Engineer: The target is an HTH cro/C1-type domain-containing protein from Bacillota.

Target sequence: MPIRIRLKEILADRNMSQRELARLMQVRPNTINRLCQDNVTTAFFDTLEHICRTLDISLHELLVMEDE

Starting nanobody, numbered sequentially: EVQLVESGGGLVQPGGSLRLSCAASGFSLGDPYPIHWVRRAPGKGEELVARIFAPLGATYYADSVKGRFTISADISKNTAYLQMNSLRVEDTAVYYCARPKEIVFMPGVPPDYDHWGQGTLVTVSS

The predicted pose of the binder on its target:
């Protein structure tokens, strides 16, 4: 069962740019941009944890299991 | 200190069953780290057998073990399990549990691992 990252949707809902999130996390903008692309294949767990802390969201909000 | 300790291997006849355990310490299985079971048989490379991402309950099985093996995790005991049923001679291998640094969104893509257990031997023979 594949997993999908909802980062692009979450940023849109908050009117937050990818660049602003990268600045808050002190990472390169490309780190965030890559996670927002439709073809993303992997993500580091440290990065996912950092996103969750920065946005004050749970892992269940950030990652969803796809039925198909 | 992250550690993974496998147990439950042994000698079993074809058609038999074994349950492997992977006790984790230094991190929680509730953290966003999946646990993979990987096996090595003599003269063969590494084969990803199964993986579980316990926070979401997401599992994956190699085609060679689908329907026979079941991976699970008990977060309260910080332990992952591999239930192996209908064992075959070709399942003979050293079984390792391993922790990758990355979540993989697409099934079957092998990650880089940062921690490995020492392995537990499973021998299937008459």
């Amino acid at each position: 069962m594949p997993i999908r990252i909802r980062l692009k949707e979450i940023l849109a809902d908050r009117n937050m740019s990818q660049r602003e999130l990268a600045r808050l996390m002190q990472v390169r903008p490309n780190t965030i941009n890559r996670l927002c692309q439709d073809n993303v294949t992997t993500a580091f767990f440290d990065t996912l944890e950092h996103i969750c802390r920065t946005l004050d969201i749970s892992l269940h909000e950030l990652l969803v299991m796809e039925d198909e | 200190e992250v550690q993974l300790v496998e147990s439950g291997g042994g000698l079993v006849q074809p058609g038999g069953s074994l349950r492997l355990s992977c006790a984790a310490s230094g991190f929680s299985l509730g953290d966003p780290y999946p646990i993979h079971w990987v096996r090595r048989a003599p003269g063969k490379g590494e084969e990803l057998v199964a993986r579980i991402f316990a926070p979401l309950g997401a599992t994956y099985y190699a085609d060679s073990v689908k329907g026979r093996f079941t991976i699970s995790a008990d977060i309260s005991k910080n332990t992952a399990y591999l239930q192996m049923n209908s064992l075959r001679v070709e399942d003979t291998a050293v079984y390792y549990c391993a922790r990758p640094k990355e979540i993989v969104f697409m099934p079957g893509v092998p990650p880089d691992y940062d921690h490995w257990g020492q392995g537990t031997l499973v021998t299937v023979s008459s």

Analyst: All structures and binding effects here come from computation rather than measurement.

Engineer: Does combining Y33->E in the binder's CDR1 with E102->W in its CDR3 hurt binding?

Analyst: The starting design, our baseline, has no reliable placement on the target, so its contacts are unknown. Yes, predicted binding suffers. The variant's placement is also uncertain, and neither substitution can be blamed alone.

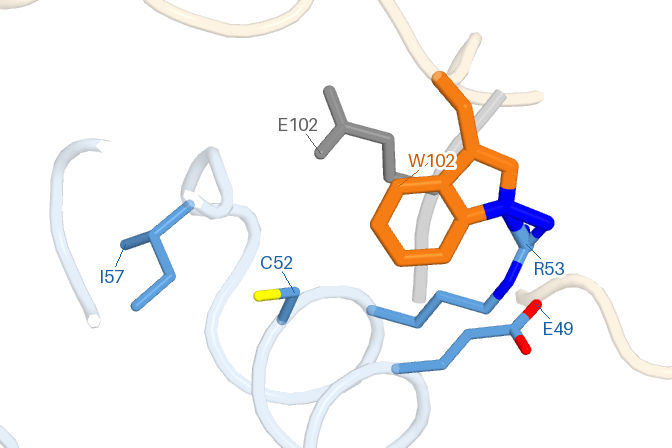
E102->W near target E49, C52 and R53, with the old binder overlaid on the new pose, the old side chain gray, the new orange and target residues blue. Only one of the repeated predictions is pictured each time, with dashes for its possible hydrogen bonds; some don't hold up in repeat predictions, and the text doesn't count them.

Engineer: Can you tell me whether F105->S in CDR3 damages the interface?

Analyst: Yes, binding likely suffers. Serine gives up a large aromatic surface, though no dependable pose shows whether that is the cause.

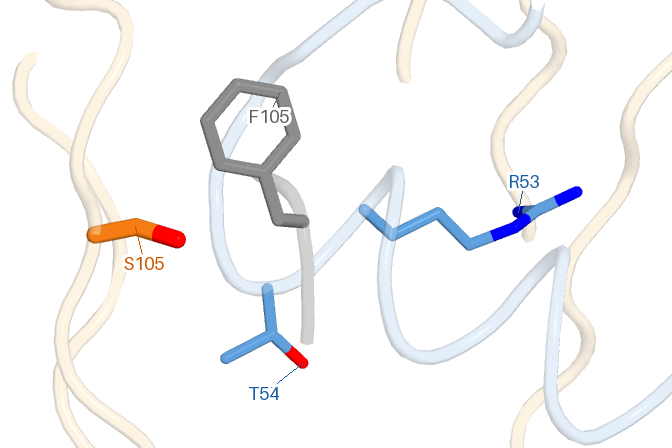
F105->S near target R53 and T54, with the old binder overlaid on the new pose.

Engineer: How does G57->Q in CDR2, together with E102->K, fare against the baseline?

Analyst: It is predicted to fare worse. The pair replaces a flexible glycine and reverses a charge, but the pose stays uncertain and their effects cannot be separated.

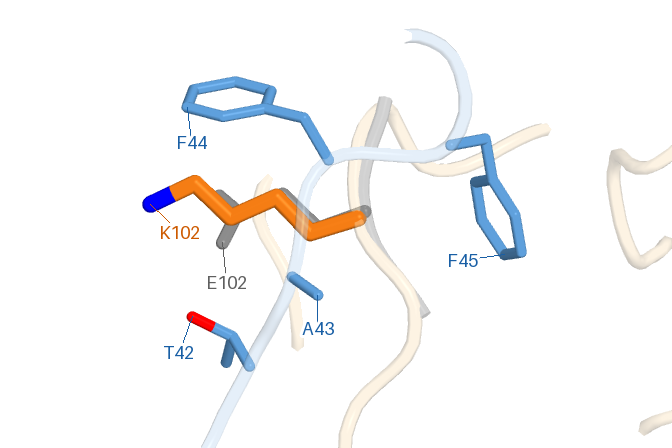
E102->K with target T42, A43, F44 and F45.

Engineer: Does F105->G hurt binding?

Analyst: Yes, modelled binding weakens, still without trustworthy contacts. Both small replacements do worse, which suggests the phenylalanine's bulk is useful.

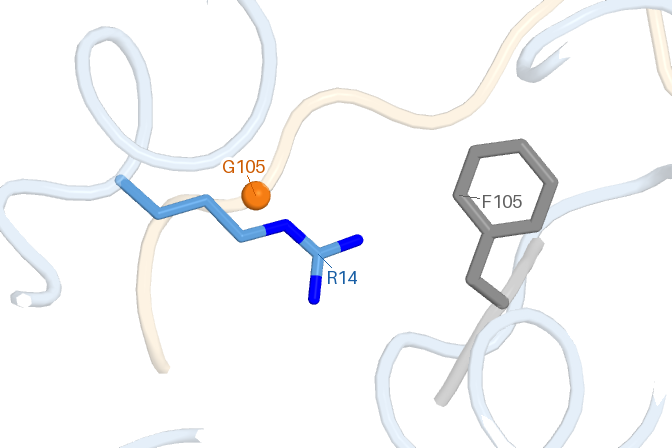
F105->G near target R14, with the old binder overlaid on the new pose.

Engineer: Would K101->Y in CDR3 damage the interface?

Analyst: No, binding likely holds, though the placement remains unsettled. The positive charge seems dispensable, but with no gain, the baseline keeps lysine.

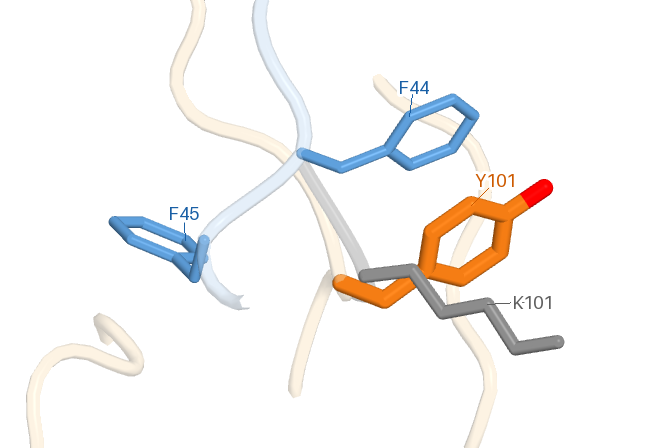
K101->Y with target F44 and F45.

Engineer: How does G57->A with I103->T, in CDR3, compare?

Analyst: It fares worse in the predictions. Lost glycine flexibility or lost isoleucine hydrophobicity could matter, and there is no reliable structure to distinguish them.

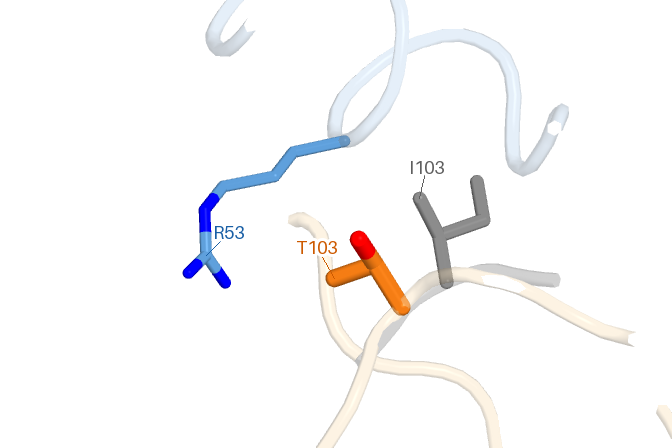
I103->T near target R53, with the old binder overlaid on the new pose.

Engineer: Does Y33->L hurt binding?

Analyst: No, predicted binding is essentially unchanged, and the pose is still doubtful. Leucine may preserve enough of tyrosine's hydrophobic character, but it is not adopted.

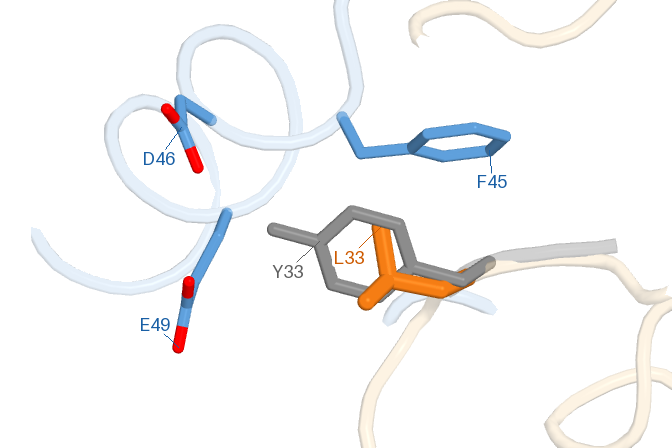
Y33->L with target F45, D46 and E49.

Engineer: Can you tell whether E102->I alone damages the interface?

Analyst: Yes, binding likely suffers. Every variant replacing this glutamate has done worse, though only this one isolates it, and no firm contacts explain why.

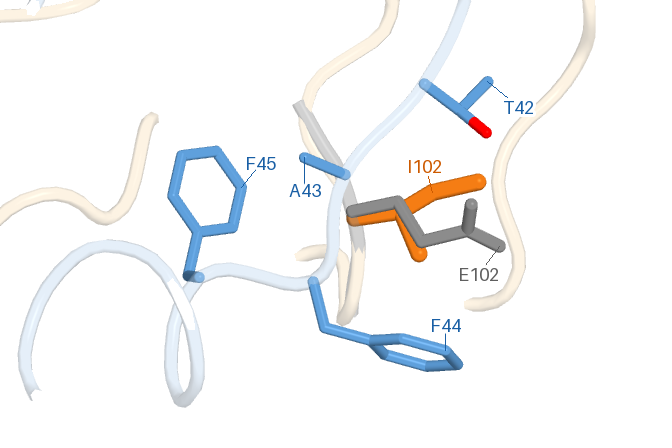
E102->I with target T42, A43, F44 and F45.

Engineer: How does P32->I in CDR1 fare?

Analyst: Far better, by prediction, and it becomes the baseline. The binder now has a credible pose, with I32 against target F45, E49 and L59, all in helices. Isoleucine probably covers that largely hydrophobic patch well, and removing proline may also free the loop's backbone.

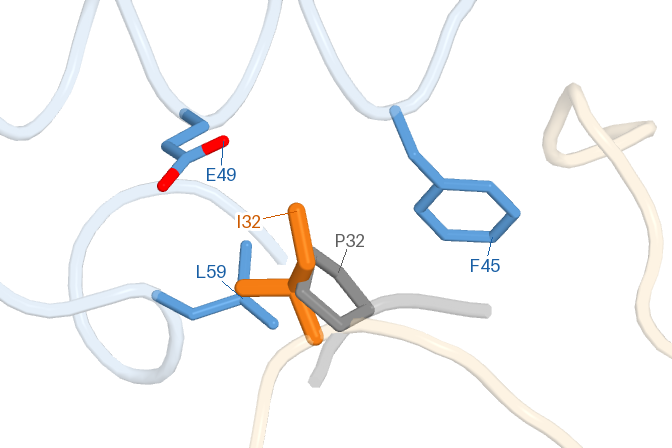
P32->I with target F45, E49 and L59.

Engineer: In this baseline, binder I103 rests against target I3, A43 and F45, and shares a backbone hydrogen bond with A43. Does I103->N hurt binding?

Analyst: Yes, predicted binding falls sharply, and the pose becomes unreliable. Asparagine likely puts a polar amide among nonpolar groups that cannot satisfy its hydrogen bonds.

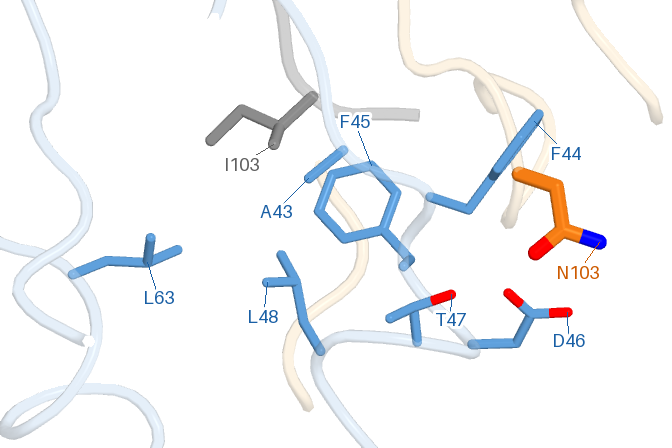
I103->N overlaid on the earlier design's pose, with target A43, F45, L48 and L63.

Engineer: Binder M106, in CDR3, only grazes target T41. Would M106->E damage the interface?

Analyst: No, it likely benefits binding, and it is carried forward. Glutamate also just brushes target T41, so contacts do not explain the gain. A charged side chain may simply suit a position with so little packing against the target.

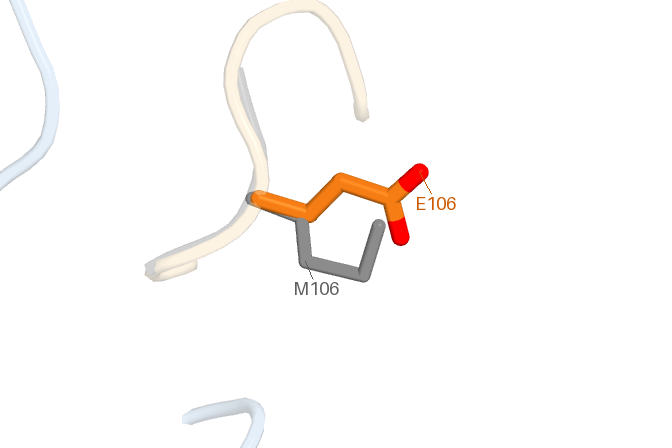
M106->E, with no target residue close enough to draw.

Engineer: Binder K101 lies against target F44 and hydrogen-bonds backbone to backbone with target F45, while binder V104 contacts target T42. How does K101->D with V104->S fare?

Analyst: It is predicted to fare far worse. D101 retains both interactions, but S104 only skims target T41 and T42. Binder E102 gains a hydrogen bond to target T42 and contact with A43, and binder E106 settles against target T41, without compensating. Weaker packing at 104 or another negative charge beside E102 could be responsible.

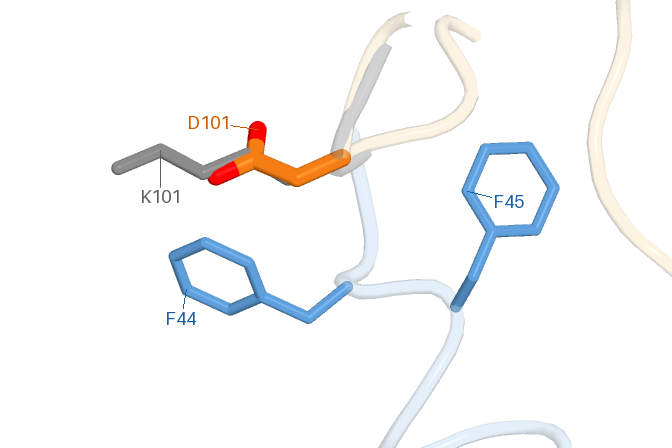
K101->D with target F44 and F45.

Engineer: Binder I103 touches target I3, A43 and F45, whereas binder G108 in CDR3 has no lasting contact. Does I103->V with G108->D hurt binding?

Analyst: Yes, modelled binding is much weaker. V103 keeps the backbone bond and touches target A43, F45 and L48, but no longer I3, and binder V104 loses target T42. Hydrogen bonds do appear from binder Y33, E102 and F105 to target D46, T42 and I3, respectively. Packing may matter more than those bonds, although the aspartate could also be at fault.

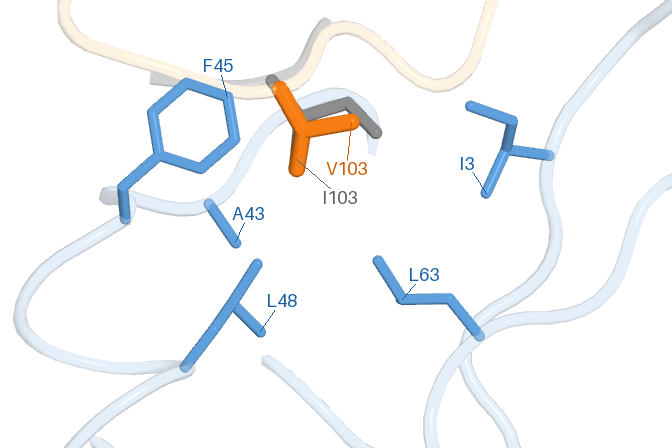
I103->V with target I3, A43, F45 and L48.

Engineer: Binder V104 sits against target T42. Can you tell me whether V104->N damages the interface?

Analyst: No, binding likely holds. Asparagine maintains that contact, suggesting that a polar side chain is acceptable if it still reaches the threonine. The baseline keeps valine.

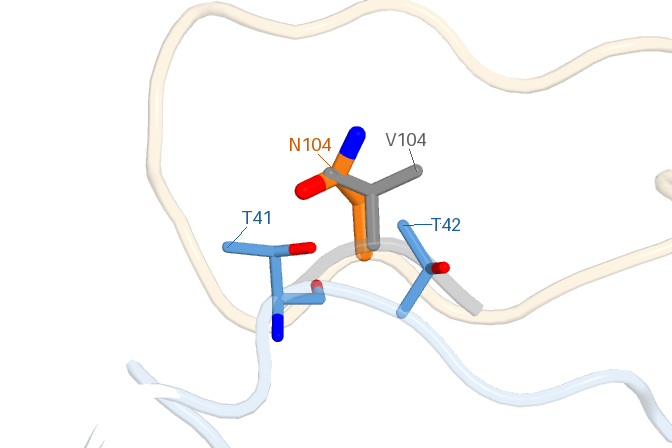
V104->N with target T41 and T42.

Engineer: Binder P100, in CDR3, leans on target F45. How does P100->W compare with the baseline?

Analyst: It is predicted to be far worse, with no dependable pose. Tryptophan is probably too large for this spot, and proline's rigidity may help shape the loop.

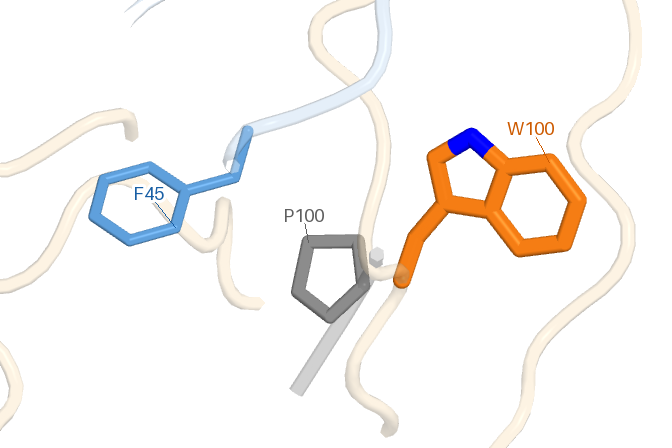
P100->W with target F45.

Engineer: Binder P34, in CDR1, also touches target F45. Binder F105 contacts target I3, I5 and V40 through A43, with a backbone hydrogen bond to T41. Does P34->V with F105->W hurt binding?

Analyst: Yes, predicted binding drops steeply, and the binder can no longer be placed reliably. Tryptophan may overfill the phenylalanine's site, or valine may reshape CDR1. This variant cannot separate the two.

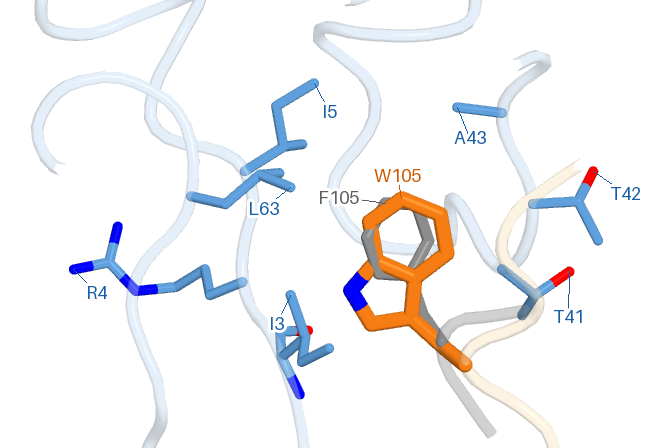
F105->W with target I3, I5, T41, A43 and L63.

Engineer: Binder G57 makes no consistent target contact. Would G57->M damage the interface?

Analyst: No, binding is expected to stay about the same. Methionine finds no steady partner either, which probably explains the indifference. Glycine stays.

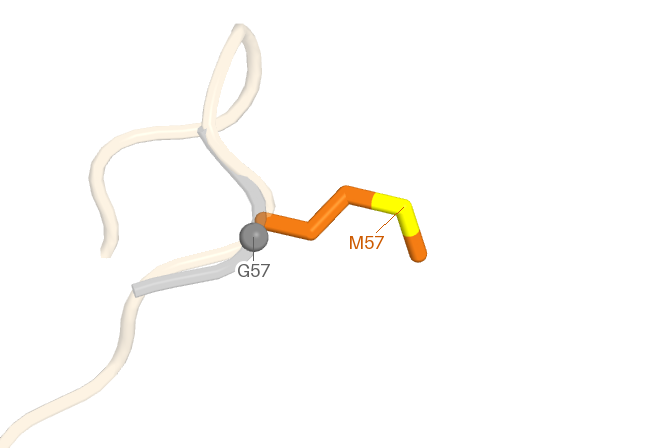
G57->M, with no target residue near enough to show.

Engineer: Binder P55, in CDR2, has a backbone hydrogen bond to target H60, and binder K101 engages target F44 and F45. How does P55->L with K101->I fare?

Analyst: It fares better in the predictions, and both substitutions join the baseline. L55 keeps the bond and adds packing against target L59. I101 preserves the contact with target F44 and the backbone bond with F45, while binder F105 now also reaches target R4. More hydrophobic coverage plausibly helps, but neither substitution can take the credit alone.

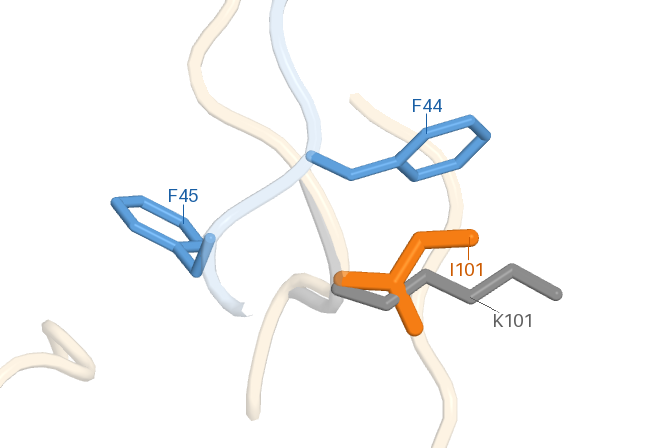
K101->I with target F44 and F45.

Engineer: Binder F105 now nestles among target I3, R4, I5, V40 through A43, and L63. Does F105->I hurt binding?

Analyst: Yes, computed binding is far weaker. I105 keeps the backbone bond to target T41 but contacts only I3, I5 and T41. Binder P100 and V104 lose their packing on target F45 and T42, despite new hydrogen bonds from binder E102 to target T42 and binder E106 to target T41. Hydrophobicity alone seems insufficient, and the flat ring probably fills the site and steadies the loop.

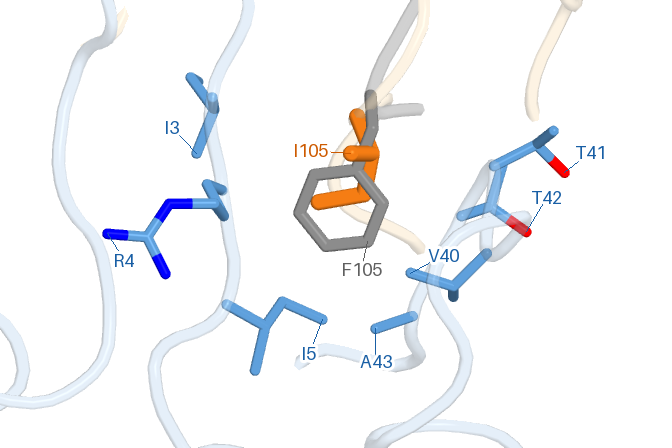
F105->I with target I3, R4, I5 and V40 through A43.

Engineer: Which design is best overall?

Analyst: The one carrying P32->I, P55->L, K101->I and M106->E. It is predicted to bind far better than the start, with a confidently modelled interface.

Final sequence: EVQLVESGGGLVQPGGSLRLSCAASGFSLGDIYPIHWVRRAPGKGEELVARIFALLGATYYADSVKGRFTISADISKNTAYLQMNSLRVEDTAVYYCARPIEIVFEPGVPPDYDHWGQGTLVTVSS

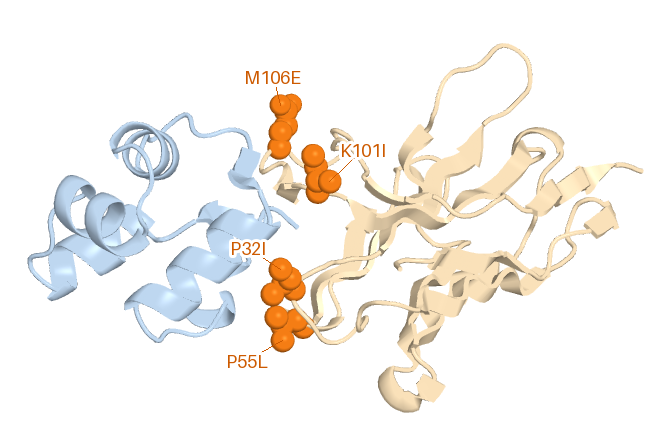
The final complex, with the target pale blue, the binder pale orange and side chains that differ from the start as orange spheres.

Engineer: What does this target want from a binder?

Analyst: The predictions favor hydrophobic cover over target F45 and L59. Binder I32 and F53 touch both, binder Y33, P34 and P100 gather around the phenylalanine, and binder L55 meets the leucine. Binder L56 and A58 extend the interface to target H60, L63 and M65.

They also favor a CDR3 whose backbone at 101, 103 and 105 pairs with target F45, A43 and T41, with closely fitting side chains. That means isoleucine at 103, phenylalanine at 105, proline at 100 and, on less certain structural grounds, glutamate at 102. Elsewhere in the binder, 101 accommodates isoleucine, 104 accepts valine or asparagine, and 106 prefers glutamate to methionine.

They argue against proline at 32, great bulk at 100, polar residues at 103 and smaller side chains at 105. Avoid trading snug packing for extra hydrogen bonds, since the variants making that exchange are all predicted to bind far worse.